Reading mutations in a nanobody against a bacterial carboxypeptidase regulatory-like domain-containing protein

Target sequence: MKARHLFLATVPSLMLATSWPRVAAAQSTLVVVSVRDSTGAPVLPSRIDVLGMSIFALGDSLGRVVLSKVPGGRRTLQVRGIGFEDRQVAVDVVGDTLRLAAIVLRRTATARSVRIAVF

Starting nanobody sequence: QVQLVQSGGGLVQAGGSLRLSCAASVRLSSILFMGWYRQAPGKQRELVADIWLGGITFYADSGKGRFTISRDNAKNTVYLQMNRLKPEDTAVYYCHAVLRDDPDDQAWGQGTQVTVSS

Predicted complex (target, then binder):
Amino acid sequence: MKARHLFLATVPSLMLATSWPRVAAAQSTLVVVSVRDSTGAPVLPSRIDVLGMSIFALGDSLGRVVLSKVPGGRRTLQVRGIGFEDRQVAVDVVGDTLRLAAIVLRRTATARSVRIAVF
Amino acid sequence: QVQLVQSGGGLVQAGGSLRLSCAASVRLSSILFMGWYRQAPGKQRELVADIWLGGITFYADSGKGRFTISRDNAKNTVYLQMNRLKPEDTAVYYCHAVLRDDPDDQAWGQGTQVTVSS
């Protein structure tokens, strides 16, 4: 586990005054974010993966994605939607719940080219 | 329940190639995502590559340019072609699938060992 930080610990005769508390082994954060297109509409379906791990989540009917138990620290999110260009977003994961600004994806040129061929 | 049966894998020298296969018990049109994770000793399981319904592919940086994911709908099978293998690619590879109609309905393959000797 990467997320490590420090708390005050105690000394036996000064047990209550130890300057070094037990450091938490890992932080487990809920990461909440919406995936939208350029018009603000939800991207459906959508998926976010935490790179380097096996943590992922799918977007709900409103385009909201909730990643559970994300370890603290710097993470890279791979954001994908069918018909959209994928996007990597770097985040600093801290706290119990991290609410991110909406992630906007652009439609792929291939998906648009197939429809445009009519006229 | 969706079942995933993996085949392929084994021991290969660095620079060699392997093809992993994952056969699904349902038609691939029922699967939203299908692909591979890997787990090396002492490391977390990580996404390697996947293919979405409709054919869009993703590759993690570790295998980009060397790995190719493909599918054969008639055989309900997804393949991972791994070329120019490195000792760092040594891991157990797990096939994974998420169903289209119920994203909570997921399946994992049994795992296959890939060992790349230097």

The site spans strands and loops of the target, where Arg47 and Arg80 offer positive charge and Phe56, Leu58 and Ile82 offer hydrophobic surface. The nanobody meets it with CDR1, CDR2, CDR3 and framework residues. Numbering is sequential along each chain, and residues belong to the binder unless marked as the target's. All structures and binding outcomes here are computed estimates, and none has been measured. Each trial alters the running best, initially the starting design, and is compared with it.

Is asparagine in place of Ser30 favourable for binding?

Prediction: Neutral. Neither polar side chain makes steady target contact from this CDR1 position. Leu53 and Arg100 gain contact with target Phe119, without evident benefit. The starting design stays.

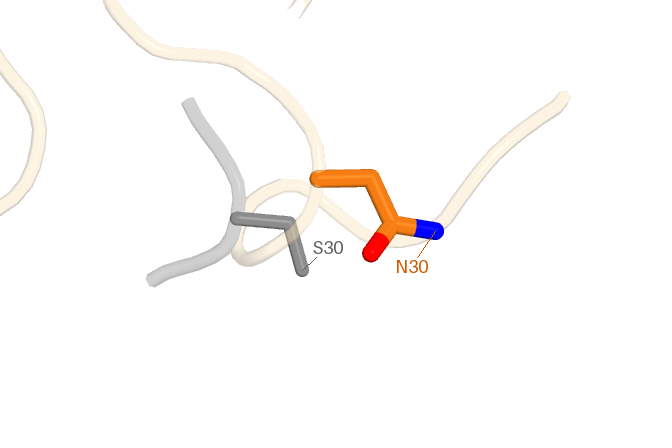
Asparagine replaces Ser30, with no target residue near enough to draw; close-ups show old side chains gray, new ones orange and target residues blue. Here and below, any dashes link polar atoms that lie close in one sampled model; the discussion ignores those that don't recur across predictions.

True or false: with tyrosine in place of Leu53, the nanobody binds less tightly.

Prediction: False; binding is roughly equal. Both residues only graze target Ile82 from CDR2, so the ring seems to have little to work with. The mutation is not kept.

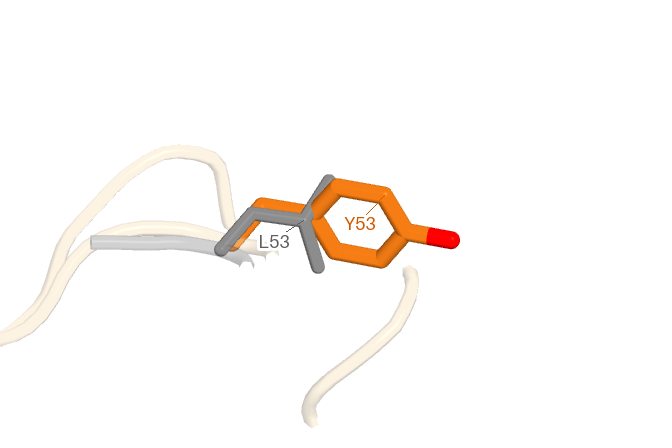
Tyrosine replaces Leu53, with no target residue near enough to draw.

Would histidine in place of Trp52 disrupt binding?

Prediction: No, it enhances binding. In CDR2, tryptophan lies against target Arg47, Arg80 and Ile82, while the smaller histidine keeps only Ile82. Fewer contacts do not explain a gain, but this variant becomes the running best.

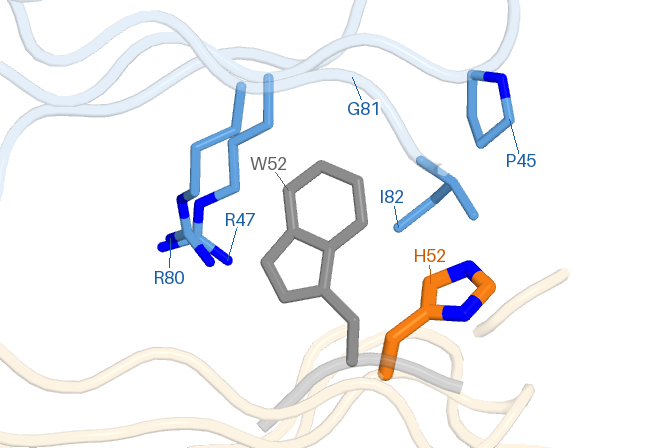
Histidine replaces Trp52 near target Arg47, Arg80 and Ile82.

Do tyrosine in place of Leu32, phenylalanine in place of His52 and tyrosine in place of Phe58 together improve or worsen binding?

Prediction: They worsen it greatly, leaving no reliable model of the complex. Beforehand, Leu32 in CDR1 brushes target Leu58, His52 meets target Ile82, and Phe58 in CDR2 rests on target Gln78 and Arg80. No single mutation can be blamed.

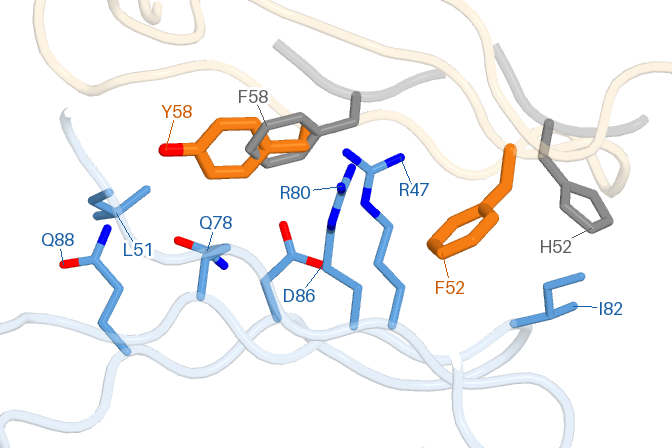
Tyr58 and Phe52 near target Gln78, Arg80 and Ile82.

Is glutamate in place of Phe58 worth making?

Prediction: Probably not; binding falls sharply and no dependable pose emerges. A negative charge might seem suited to target Arg80, but the result suggests that the ring's broad contact with target Gln78 and Arg80 matters more.

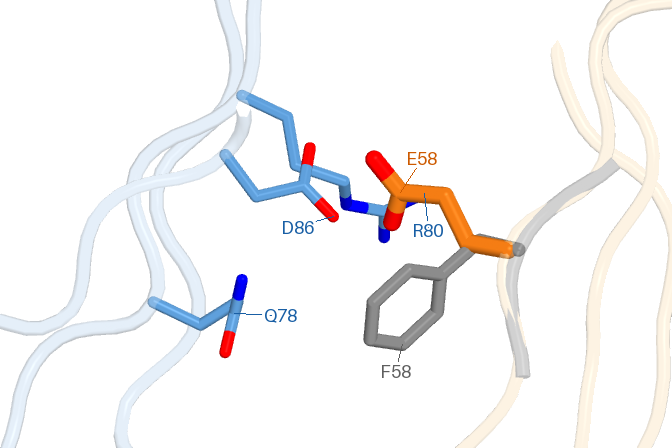
Glutamate replaces Phe58, overlaid on the earlier pose near target Gln78, Arg80 and Asp86.

Would methionine in place of His52 hurt binding?

Prediction: Yes, it hurts. Methionine still meets target Ile82, but nearby Ile56 loses its own contact with that residue. A flexible chain may support this part of CDR2 less well than a ring does. His52 stays.

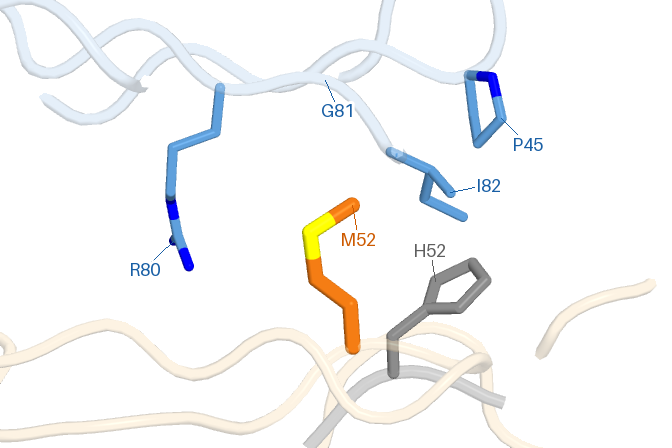
Methionine replaces His52 near target Arg80 and Ile82.

Are glutamate in place of Asp50, leucine in place of Ile56 and valine in place of Pro103 favourable together?

Prediction: No, highly unfavourable, with no trustworthy pose. In the running best, Asp50 in CDR2 forms salt bridges with target Arg47 and Arg80, Ile56 touches target Ile82, and Pro103 in CDR3 touches target Leu58. These mild-looking swaps alter reach, branching and loop stiffness, and any could be responsible.

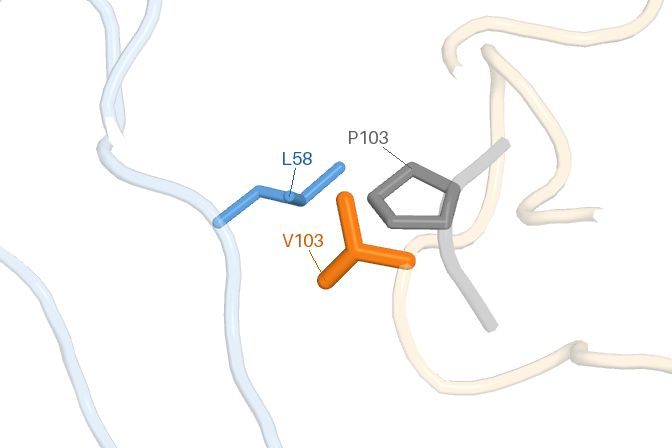
Valine replaces Pro103 beside target Leu58.

True or false: tyrosine in place of Val98 makes binding less tight.

Prediction: True, much less tight, and the complex cannot be modelled with confidence. Val98 in CDR3 sits against target Phe56, where a large ring may not fit.

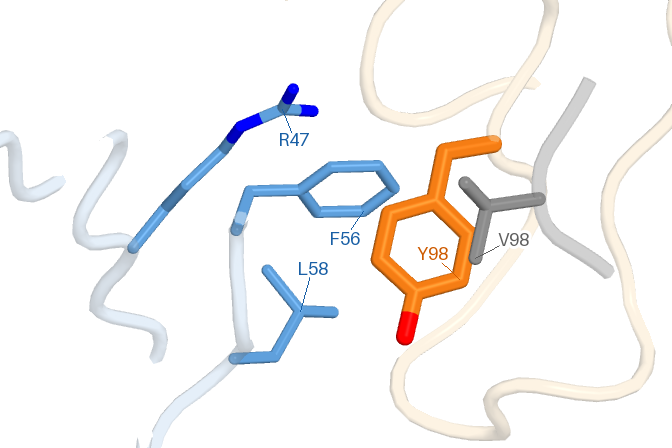
Tyrosine replaces Val98 near target Arg47, Phe56 and Leu58.

Would histidine in place of Asp50 disrupt binding?

Prediction: Yes, severely, and no convincing pose remains. Histidine lacks the negative charge that pairs with target Arg47 and Arg80, so losing those salt bridges is the likely cause.

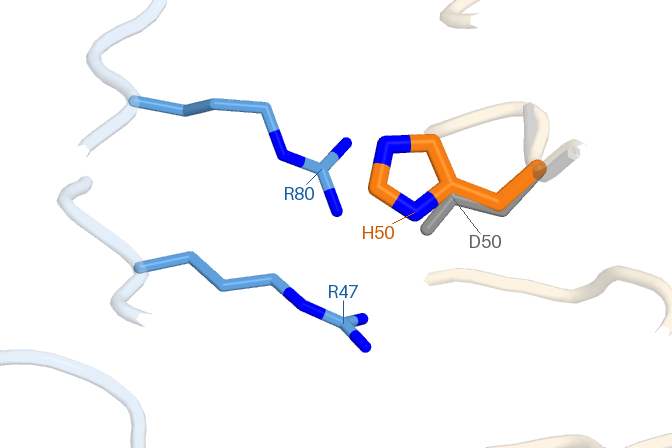
Histidine replaces Asp50, overlaid on the earlier pose near target Arg47 and Arg80.

Do tryptophan in place of His52, asparagine in place of Gly54 and aspartate in place of Gln106 improve or worsen binding?

Prediction: They worsen it greatly. Trp52 adds target Pro45, Arg47 and Arg80 to its Ile82 contact, and Asn54 in CDR2 newly reaches target Ile82. In CDR3, Asp106 only skims target Phe56, which glutamine rests against, while Phe33 gains that contact. Losing a flexible glycine or putting charge beside a hydrophobic ring could be costly, but neither is tested alone.

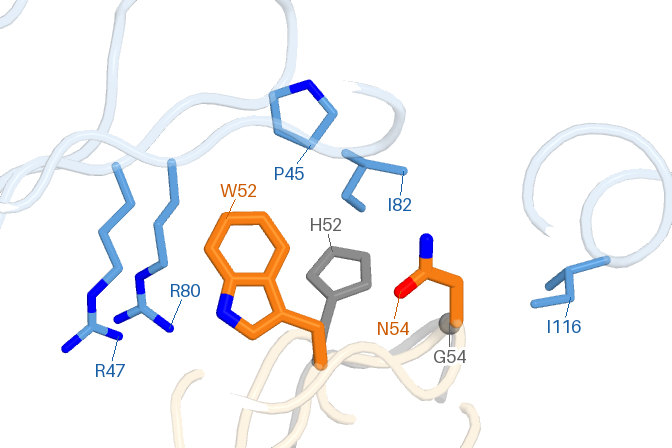
Trp52 and Asn54 near target Pro45, Arg47, Arg80 and Ile82.

Is it worth putting tyrosine in place of Phe58 and phenylalanine in place of both Val98 and Pro103?

Prediction: Probably not; binding drops steeply, with no reliable pose. Val98 and Pro103 are compact partners for target Phe56 and Leu58, so rings may crowd that patch. The hydroxyl added near target Gln78 and Arg80 could also contribute.

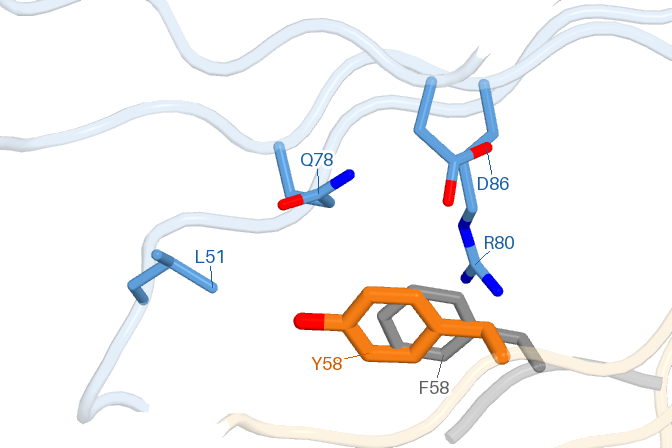
Tyrosine replaces Phe58 near target Leu51, Gln78 and Arg80.

Would tryptophan in place of His52, tyrosine in place of Leu53 and lysine in place of Ile56 hurt binding?

Prediction: No, they help, and all three carry forward into a new running best. Trp52 covers target Ser46, Arg47, Arg80 and Ile82, while position 53 still has no steady partner. Lys56 trades isoleucine's contact with target Ile82 for a salt bridge to target Asp86 and hydrogen bonds to the backbone of target Gly81 and Phe84. That network suits lysine's long, positive side chain and plausibly helps, though no variant isolates it.

Elsewhere, Phe33 takes up target Phe56 as Gln106 releases it, and framework Gln44 and Leu47 gain contact with target Met53 and Asp49, respectively.

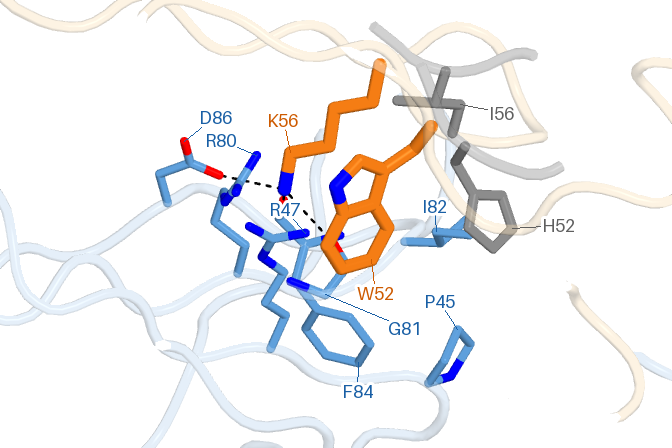
Trp52 and Lys56 near target Arg47, Arg80, Gly81, Ile82, Phe84 and Asp86.

Is tyrosine in place of Phe33 a favourable change?

Prediction: No, very unfavourable. This CDR1 ring keeps target Arg47 and Leu58 but loses target Phe56, and Gln44 parts from target Met53. The added hydroxyl probably fits poorly in this largely hydrophobic spot.

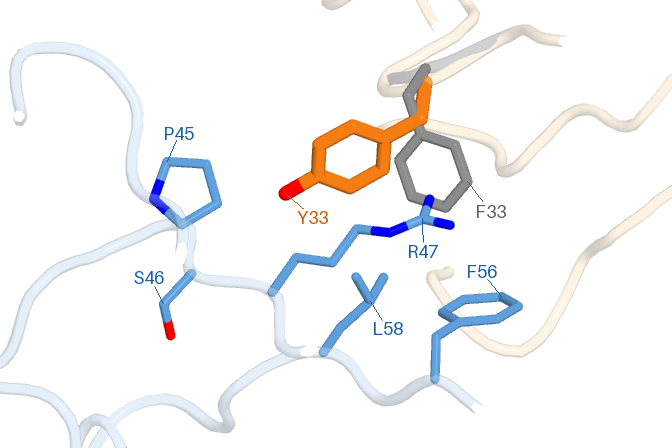
Tyrosine replaces Phe33 near target Arg47, Phe56 and Leu58.

True or false: valine in place of Phe33, tyrosine in place of Asp50 and leucine in place of Phe58 together loosen binding.

Prediction: True, by a wide margin, and no credible pose is found. The charge facing both target arginines goes, along with the ring on target Arg47, Phe56 and Leu58 and the ring on target Leu51, Gln78 and Arg80. Their separate costs are unknown.

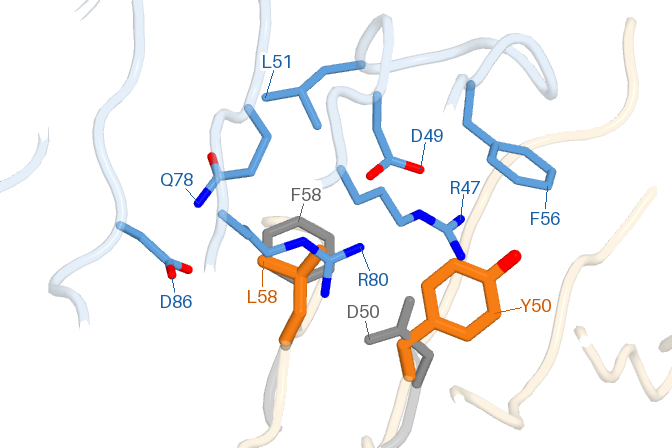
Leu58 and Tyr50, overlaid on the earlier pose near target Arg47, Gln78 and Arg80.

Would tryptophan in place of Phe33, tyrosine in place of Asp50 and glycine in place of Trp52 disrupt binding?

Prediction: Yes, heavily, leaving the pose uncertain. All three original residues contact target Arg47. Lost charge at 50, a missing side chain at 52 and extra bulk at 33 are all possible causes.

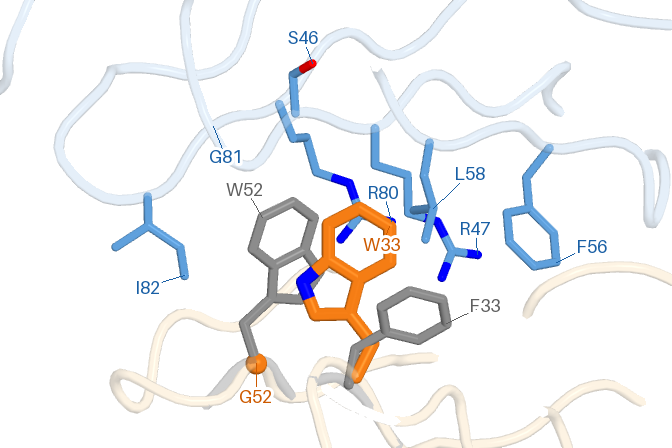
Trp33 and Gly52, overlaid on the earlier pose near target Arg47, Phe56 and Ile82.

Do serine in place of Tyr53, arginine in place of Lys56 and tyrosine in place of Phe58 improve or worsen binding?

Prediction: They worsen it greatly, with no dependable complex. Tyr53 has no steady contact to lose. Arginine keeps the charge, but its broader tip may not fit lysine's place by target Gly81, Phe84 and Asp86. Tyr58 again accompanies a large loss, though it is never tested alone.

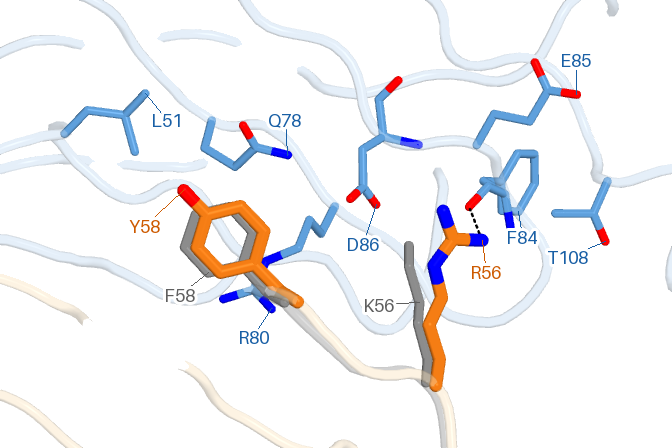
Arg56 and Tyr58 near target Gln78, Arg80, Phe84 and Asp86.

Are isoleucine in place of Phe33, alanine in place of Val98 and phenylalanine in place of Pro103 worth making?

Prediction: Probably not; binding falls a long way. Ile33 keeps only target Arg47, Ala98 leaves target Phe56 and just grazes target Leu58, and Asp50 loses its salt bridge to target Arg47. Phe103 adds target Pro45 to its Leu58 contact and Gln106 regains target Phe56, but these apparently cannot make up for the losses.

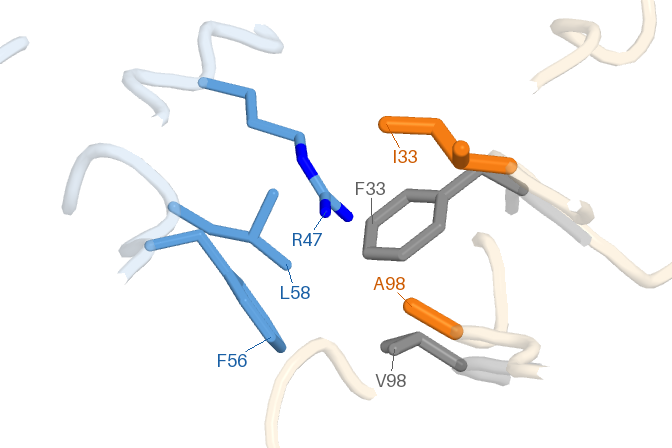
Ile33 and Ala98 near target Arg47, Phe56 and Leu58.

Would tyrosine in place of Phe33, tryptophan in place of Phe58 and isoleucine in place of Val98 hurt binding?

Prediction: Yes, badly, and no reliable pose results. Tyr33 is already predicted to be very harmful alone, so the effects of extra bulk at 58, against target Gln78 and Arg80, and at 98, against target Phe56, remain unclear.

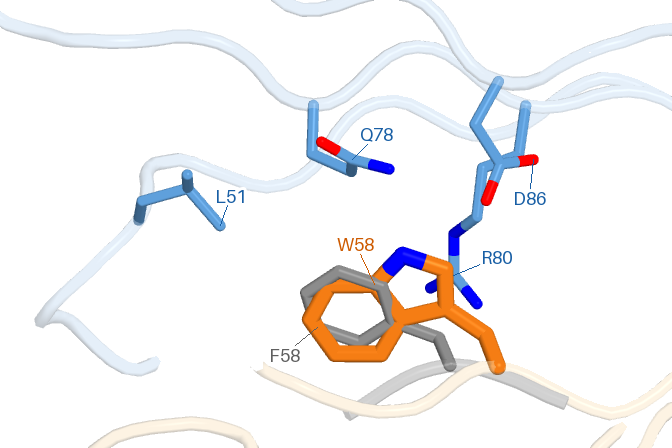
Tryptophan replaces Phe58 near target Leu51, Gln78 and Arg80.

The overall best design carries tyrosine in place of Leu53 and lysine in place of Ile56, with position 52 back at its original tryptophan. It is predicted to bind far better than the start, and its modelled interface is moderately confident.

Final sequence: QVQLVQSGGGLVQAGGSLRLSCAASVRLSSILFMGWYRQAPGKQRELVADIWYGGKTFYADSGKGRFTISRDNAKNTVYLQMNRLKPEDTAVYYCHAVLRDDPDDQAWGQGTQVTVSS

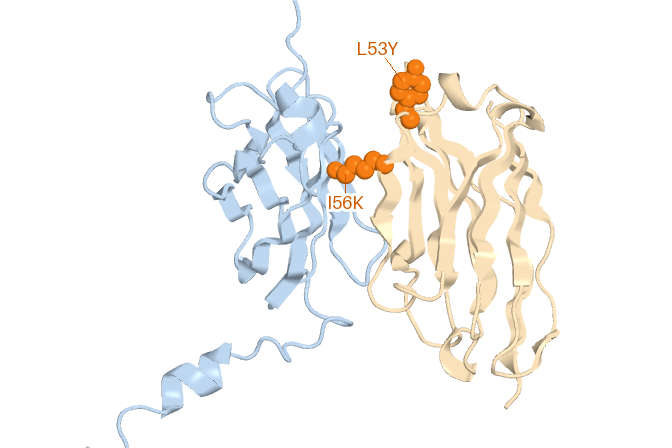
The final complex, with the target pale blue, the binder pale orange and side chains that differ from the start as orange spheres.

The predictions favour a binder with aspartate at 50 to pair with target Arg47 and Arg80, and phenylalanines at 33 and 58 to cover the nearby surface. Compact Val98 and Pro103, with His96, serve the patch at target Phe56 and Leu58. Lysine at 56 appears to suit target Asp86 and the adjacent backbone. Position 52 depends on context: histidine beats tryptophan in the starting design, yet the best design pairs tryptophan with Tyr53 and Lys56. Framework Tyr37 hydrogen-bonds to target Arg47, and Arg45 and Leu47 form backbone hydrogen bonds with target Ser54 and Met53, though none of the three is varied.

Positions 30 and 53 seem to offer little on their own. The clearest things to avoid, each predicted to be harmful as a single mutation, are tyrosine at 33 or 98, histidine at 50, glutamate at 58 and methionine at 52.